Fitting a minibinder to a DUF4267 domain-containing protein

A surface that mixes oily side chains with positive charges poses two problems at once. A binder has to cover the nonpolar atoms closely enough to displace water, while leaving each charge either solvated or paired. The target here, a DUF4267 domain-containing protein from an Actinomycetes bacterium, presented such a surface on its helices. All structures and binding effects described here were computed, and none was measured.

Target sequence: MEDRELATLLGWTRIGVGAAFVMAPAKTSKLWMGENVDSVFTRMAGRTLGARDLALGVGLLTAIRRDSPARGWLEAGVLADSVDTFSATVGLRRLPKIRSLLFIAAGAGSVVAGRRLTGSGDLA

Starting minibinder, 63 residues: SLSARLVSIFGYPIEKALEAILEHPGPEGVLAFQEWVLENGDEIEEAVEEEMEEMERRRRRRQ

The two are predicted to dock like this:
Amino acid sequence: MEDRELATLLGWTRIGVGAAFVMAPAKTSKLWMGENVDSVFTRMAGRTLGARDLALGVGLLTAIRRDSPARGWLEAGVLADSVDTFSATVGLRRLPKIRSLLFIAAGAGSVVAGRRLTGSGDLA
Amino acid sequence: SLSARLVSIFGYPIEKALEAILEHPGPEGVLAFQEWVLENGDEIEEAVEEEMEEMERRRRRRQ
């Protein structure tokens, strides 16, 4: 897969995940964390995380479309995904195992993809 | 219109994120969008829920 195509996929993935958390933070968090996590804290945390991912995805796609340097957006996304993946790993013992492992795998894949894109320099 | 409502609901946060990023260089755009989401989160959720309920009503009427 070409770097531009991979970066575009990464951007849309961040938009999709971000939009899910922004539009339905409690339901999206329930999908990851299991039952009945609807609280003010969960909604605020979900909205914050969703807005972060959505904005990072939009920023990345905008940079790609304008042929502007995308490195900052890629690096910010790698940091965000790394923190999320680490948090899911630390929380694995208190969260649904299968869902958490899928989340961790997806996050790790996203980190690897972002690291590859920043390392290649084609989009920098 | 309700048929455009699903596209509007999904596209509206995207449009607001784009506005924030274009108006505020760098990390300020991300923060501006986060603030908008936190200020309007209840309204966004209500709009999504109402649209989902309307889609369900249309589906049941067709059955």

The binder met the target with two helices. From the first, Ile9 and Pro13 lay against target Met23, while Ala17, Leu18 and Ile21 gathered around target Val58. From the second, Phe33, Gln34 and Val37 covered target Ala51, and Asp42, Glu45 and Glu49 paired with basic target residues. Each round altered the best design so far, called the parent, and was judged against it.

Round 1 changed binder Glu45 to Phe. The glutamate, on the second helix, had rested on target Pro25 and formed salt bridges with target Arg43 and Arg47. Predicted binding was far weaker, and the parent was kept. The variant could not be placed reliably on the target, so its contacts were unknown. A neutral ring cannot replace a carboxylate between two arginines, and the loss of that pairing was the likely cost.

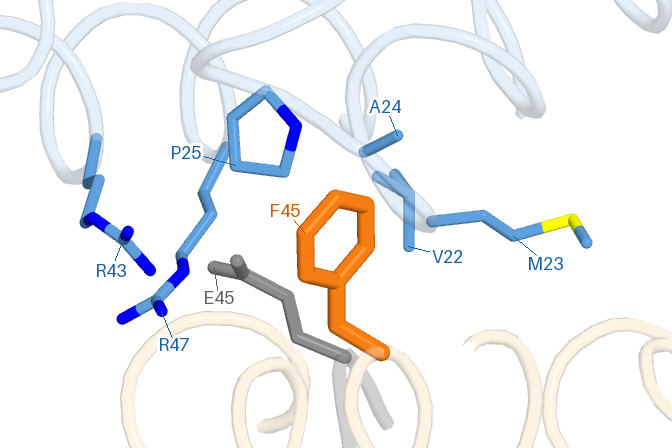
Glu45 to Phe, laid onto the parent's pose near target Pro25, Arg43 and Arg47, with the old side chain gray, the new one orange and target residues blue. The close-ups each come from a single predicted structure, whose polar contacts are dashed; the text goes by what most predictions agree on, which may be fewer bonds.

In round 2, the substitution was Phe33 to Ile on the binder's second helix, where the ring had covered target Ala51 and Leu54. Predicted affinity decreased sharply, and the change was dropped. No dependable model of the complex emerged. Isoleucine is also hydrophobic, but it is shorter and branches near the backbone, which suggested that shape mattered here.

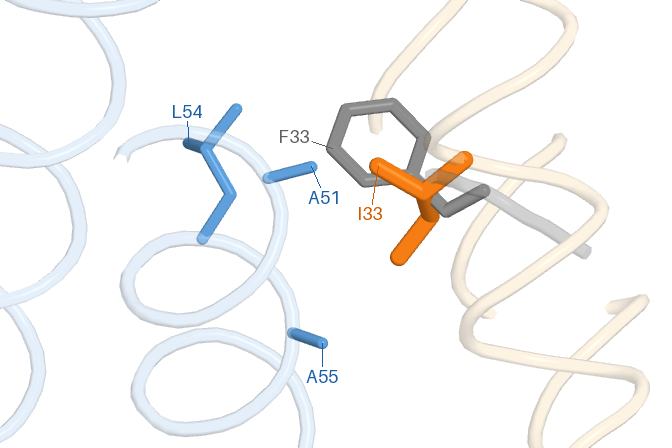
Phe33 to Ile beside target Ala51, Leu54 and Ala55.

Round 3 combined Leu18 to Thr, Gln34 to Trp and Leu38 to Thr in the binder. Leu18 had touched target Val58. On the second helix, Gln34 had hydrogen-bonded to the backbone of target Thr48 and leaned on Ala51, while Leu38 had only grazed target Met44, Arg47 and Thr48. The set gave much weaker predicted binding and was discarded. Its position on the target was uncertain. Reduced nonpolar contact, a lost hydrogen bond or threonine's poor fit in helices could each have contributed.

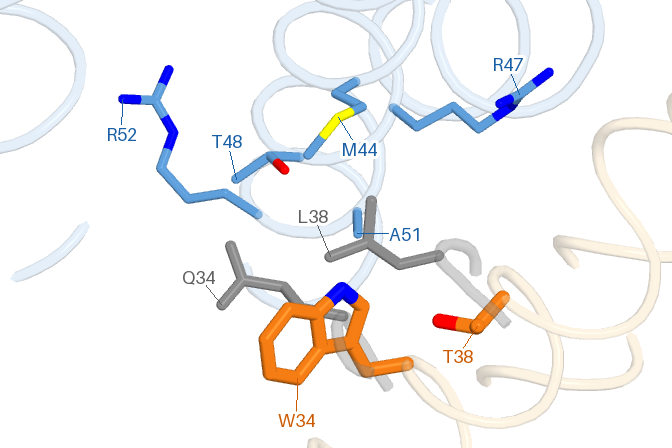
Gln34 to Trp and Leu38 to Thr near target Met44, Arg47, Thr48 and Ala51.

Round 4 shortened binder Ile9 to Val, where the first helix had met target Met23. Predicted affinity was essentially unchanged, so isoleucine stayed. Valine made no persistent contact with the target, implying that this particular touch was worth little, perhaps because other binder residues also covered the methionine.

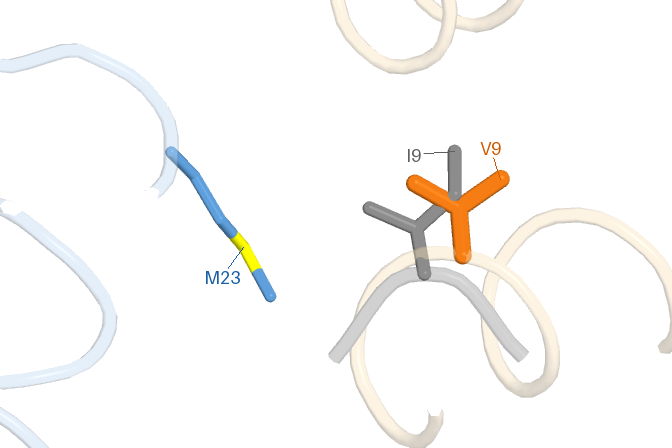
Ile9 to Val next to target Met23.

Round 5 changed Leu22 to Glu on the binder's first helix. The leucine had only brushed target Arg66. Predicted binding was stronger, and the variant became the parent. Glu22 formed a salt bridge with that arginine, although binder Ile21 lost its contact with target Ala55. The gain probably came from giving a nearby positive charge a partner, something leucine could not do.

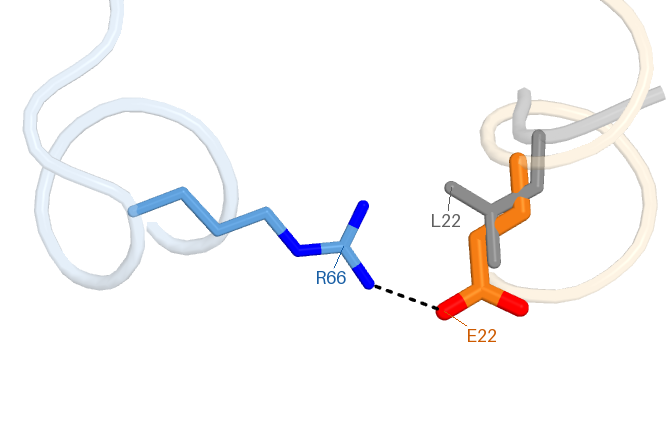
Leu22 to Glu next to target Arg66.

In round 6, binder Phe33 to Trp enlarged the ring that had lain on target Ala51 and Leu54. A large decrease in predicted affinity followed, and phenylalanine was retained. There was no trustworthy pose to inspect. The indole may have been too bulky, and together with the isoleucine result this pointed to a space suited to a phenyl ring.

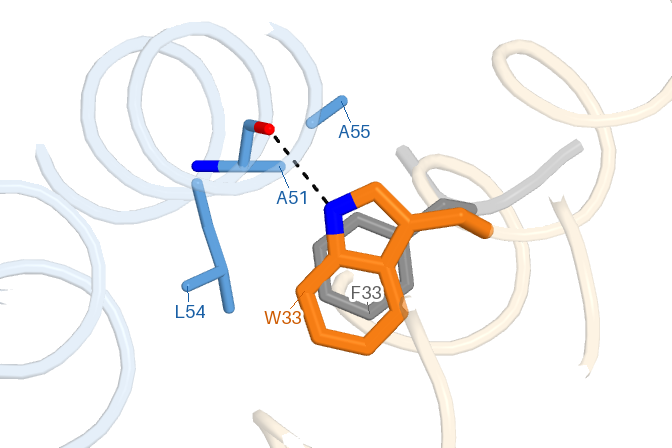
Phe33 to Trp beside target Ala51, Leu54 and Ala55.

Round 7 made three substitutions on the binder's second helix: Val37 to Leu, Asp42 to Phe and Glu45 to Met. Val37 had sat among target Val22, Arg47 and Ala51. Both acids had paired with target Arg47, and Glu45 had also reached target Arg43 and Pro25. Predicted binding became far weaker, and the parent stood. No bound arrangement could be assigned with confidence. Removing both partners of one arginine was a plausible cause, though crowding by leucine could not be excluded.

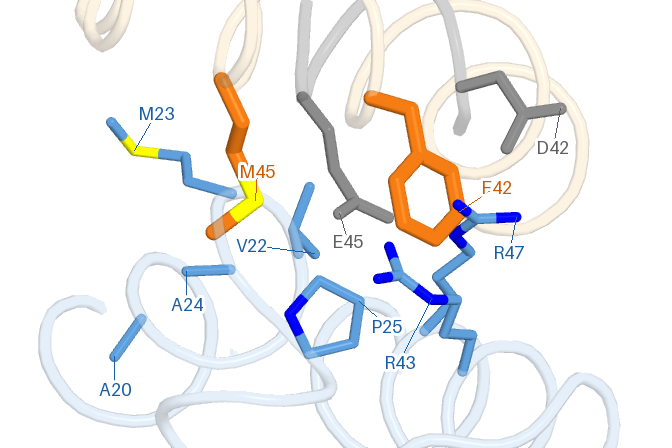
Glu45 to Met and Asp42 to Phe, laid onto the parent's pose near target Pro25, Arg43 and Arg47.

Round 8 changed binder Pro13 to Val. The proline lay within the first helix and had pressed against target Met23. Predicted affinity increased greatly, and Val13 was carried forward with Glu22. The valine itself only skimmed target Val22, Met23 and Leu54. Elsewhere, binder Phe10 gained contact with target Ile15, binder Ile21 regained target Ala55, and binder Met52 reached target Lys27, while binder Ile44 lost target Val22.

Proline lacks the amide hydrogen needed for a helical hydrogen bond and often bends a helix. Replacing it may have let the binder settle differently along its length, which would explain a large effect from a side chain that touched so little.

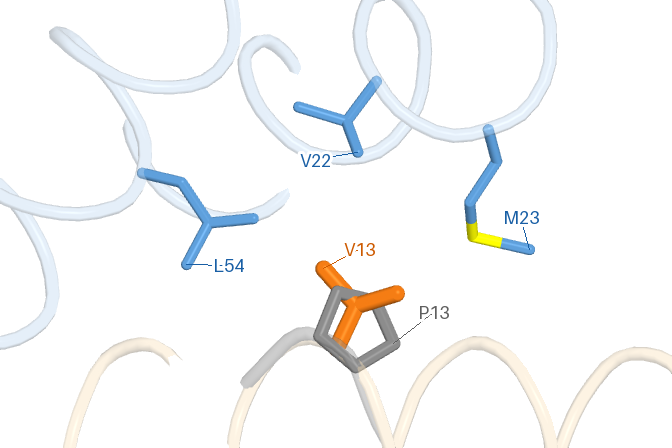
Pro13 to Val near target Val22, Met23 and Leu54.

Round 9 tested binder Gln34 to Trp alone, replacing the residue that had hydrogen-bonded to the target's Thr48 backbone and contacted Ala51. The variant was predicted to bind much more weakly and was set aside. It had no reliable placement, but a rigid indole probably could not reproduce the slender amide's hydrogen bond in the same space. This substitution might therefore have accounted for round 3, although that did not show the threonines to be harmless.

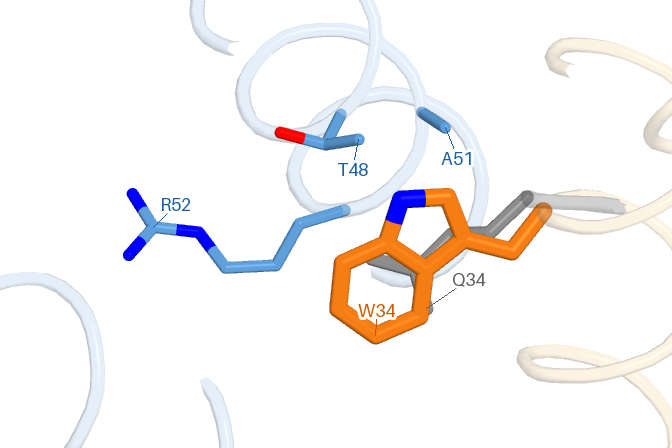
Gln34 to Trp beside target Thr48, Ala51 and Arg52.

In round 10, Glu46 to Ala altered a residue of the binder's second helix that had no lasting contact with the target. Predicted binding held about level, and the parent was kept. Alanine made no such contact either. Unlike its neighbor Glu45, this acid had no steady partner on the target, which probably made it dispensable.

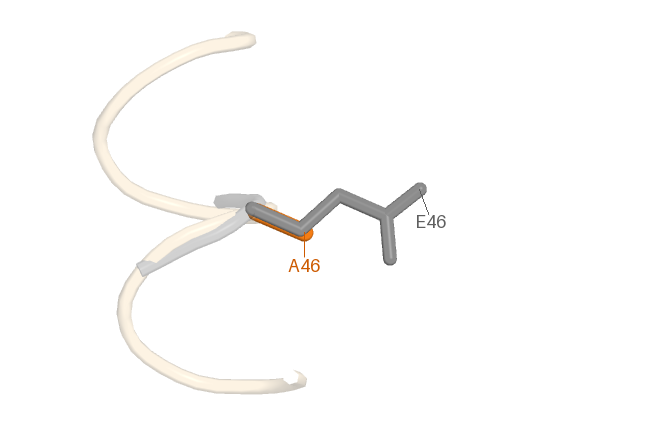
Glu46 to Ala, with no target residue close enough to be drawn.

Round 11 reversed a charge with binder Glu28 to Arg, early in the second helix, where the glutamate had not engaged the target. There was little change in predicted affinity, and the substitution was not adopted. Arginine also stayed clear of the target, apparently too far away for its charge to matter.

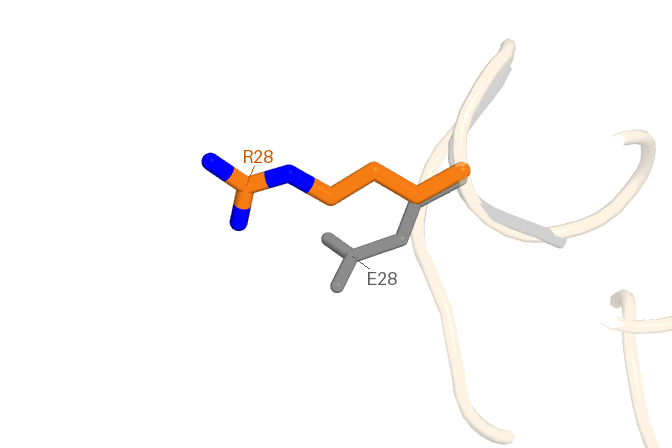
Glu28 to Arg, with no target residue within drawing range.

Round 12 changed Ile21 to Phe on the binder's first helix. Isoleucine had nestled against target Ala55, Val58 and Trp73. Predicted affinity decreased, so the parent remained. The ring touched the same three residues, but binder Glu22 lost its salt bridge to target Arg66, and binder Ile14 traded target Ile15 for Leu54. The larger side chain seemed to have nudged the helix at its neighbors' expense.

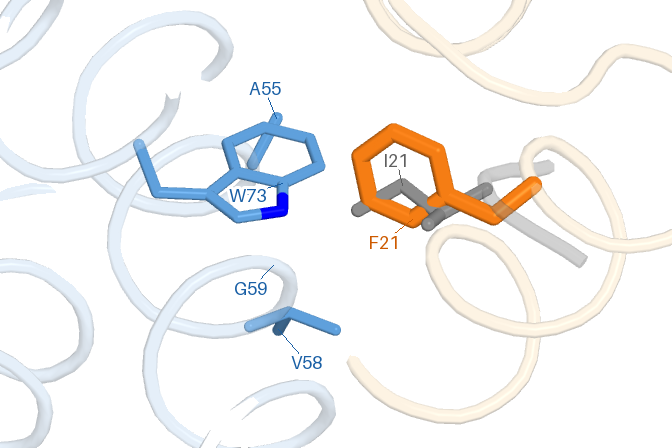
Ile21 to Phe among target Ala55, Val58, Gly59 and Trp73.

Round 13 brought Met52 to Leu, late in the binder's second helix, where methionine had lain along target Lys27. Predicted binding was about as strong as before, and methionine stayed. Leucine kept the contact, suggesting that either nonpolar side chain could lie against the lysine's hydrocarbon stem.

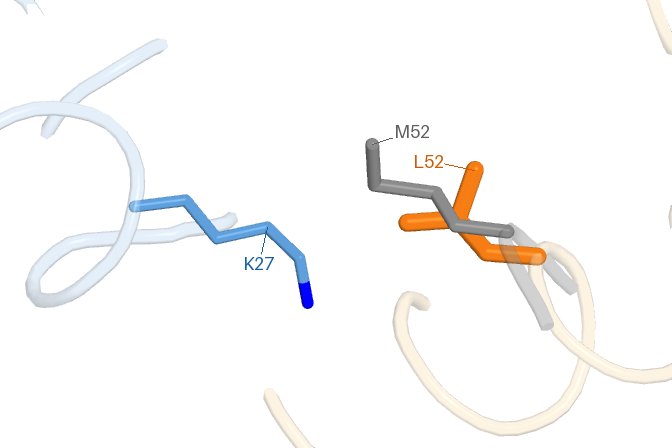
Met52 to Leu next to target Lys27.

Round 14 joined Ile21 to Met, Val37 to Gln and Glu45 to Asp in the binder. Ile21 had contacted target Ala55, Val58 and Trp73, and Val37 had contacted target Val22, Arg47 and Ala51. Glu45 had rested on target Pro25 and Arg43 while bridging to Arg43 and Arg47. Predicted affinity decreased steeply, and none of the changes was kept. The binding geometry was left unresolved. Aspartate may have been too short despite its charge, or glutamine too polar for its surroundings, but the three effects could not be separated.

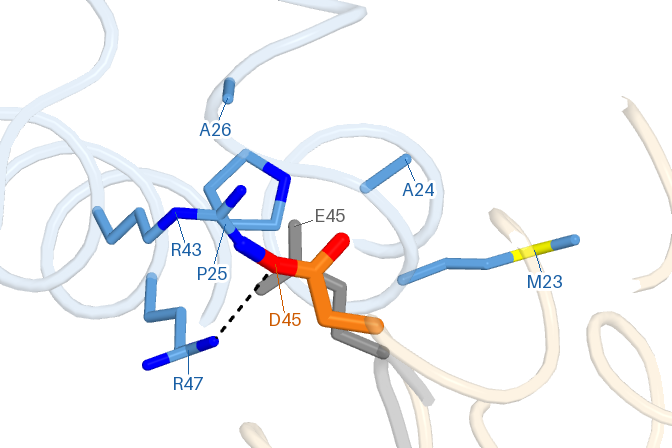
Glu45 to Asp near target Pro25, Arg43 and Arg47.

Round 15 combined Ile14 to Phe, Ile21 to Leu and Glu49 to Met in the binder. On the first helix, Ile14 had touched target Ile15, and Ile21 had touched target Ala55, Val58 and Trp73. On the second, Glu49 had by now only a glancing contact with target Lys27. Predicted binding was stronger, and all three entered the parent.

Phe14 spanned target Trp12, Ile15 and Val58. Leu21 kept target Val58 and Trp73 but not Ala55, and Met49 had no stable contact. The ring's wider nonpolar coverage was a plausible explanation, although no variant isolated it.

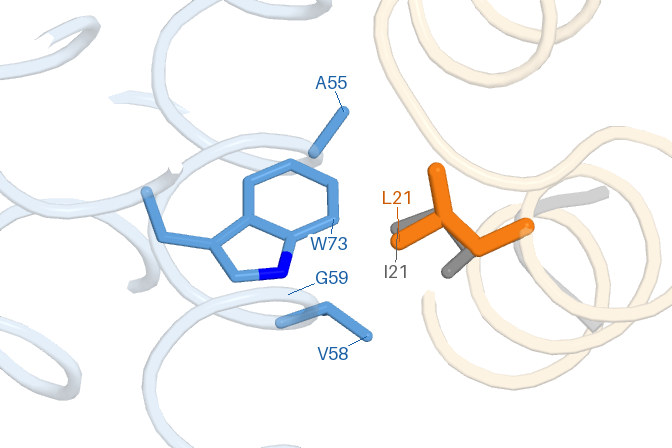
Ile21 to Leu among target Ala55, Val58, Gly59 and Trp73.

Round 16 applied binder Phe33 to Ile to this newer parent, in which the ring still covered target Ala51 and Leu54. Predicted binding was weaker, though less drastically than in round 2, and the change was rejected. Isoleucine touched target Ala51 and Ala55, and binder Ala17 picked up target Leu54, but binder Gln34 lost its hydrogen bond to target Thr48. The phenyl ring may thus have helped to position its neighbor as well as filling space.

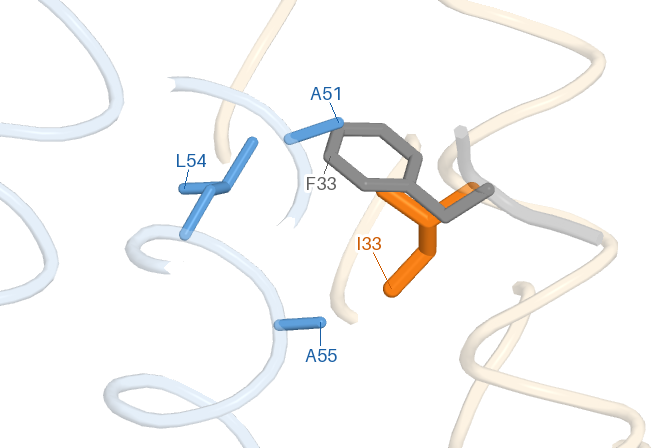
Phe33 to Ile with target Ala51, Leu54 and Ala55.

The best design overall came from round 15 and carried Pro13 to Val, Ile14 to Phe, Ile21 to Leu, Leu22 to Glu and Glu49 to Met. Its predicted binding was far stronger than that of the starting design, and its interface was modelled with confidence.

Final sequence: SLSARLVSIFGYVFEKALEALEEHPGPEGVLAFQEWVLENGDEIEEAVMEEMEEMERRRRRRQ

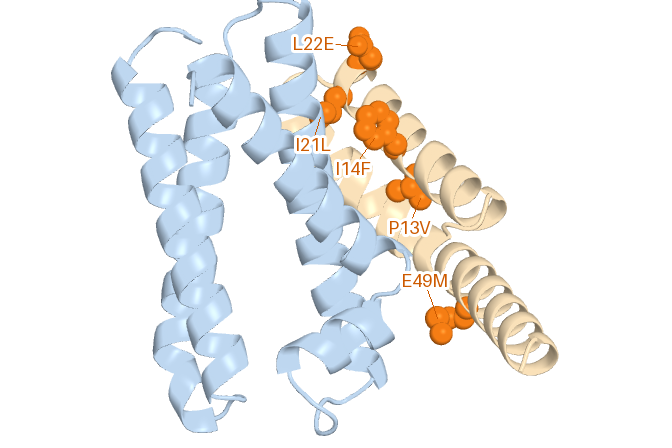
The whole final complex, with the target pale blue, the binder pale orange and the side chains that differ from the start shown as orange spheres.

On the binder's first helix, the predictions favored a nonpolar face: Phe10 over target Ile15, Ala19 and Met23, Phe14 over target Trp12, Ile15 and Val58, and leucines 18 and 21 around target Val58. They preferred valine to proline at binder position 13, and an acid at 22 to meet target Arg66. On the second helix, they favored Phe33 against target Ala51 and Leu54, Gln34 for the target's Thr48 backbone, and Glu45, accompanied by Asp42, at the target's Arg43 and Arg47 patch. Binder Val30, Val37, Ile44 and Val48 completed the modelled nonpolar surface, though none was varied alone.

The substitutions tried at binder positions 9, 28, 46 and 52 made little predicted difference. The changes to avoid, by these predictions, were phenylalanine at 21, isoleucine or tryptophan at 33, tryptophan at 34, and a nonpolar replacement for the glutamate at 45.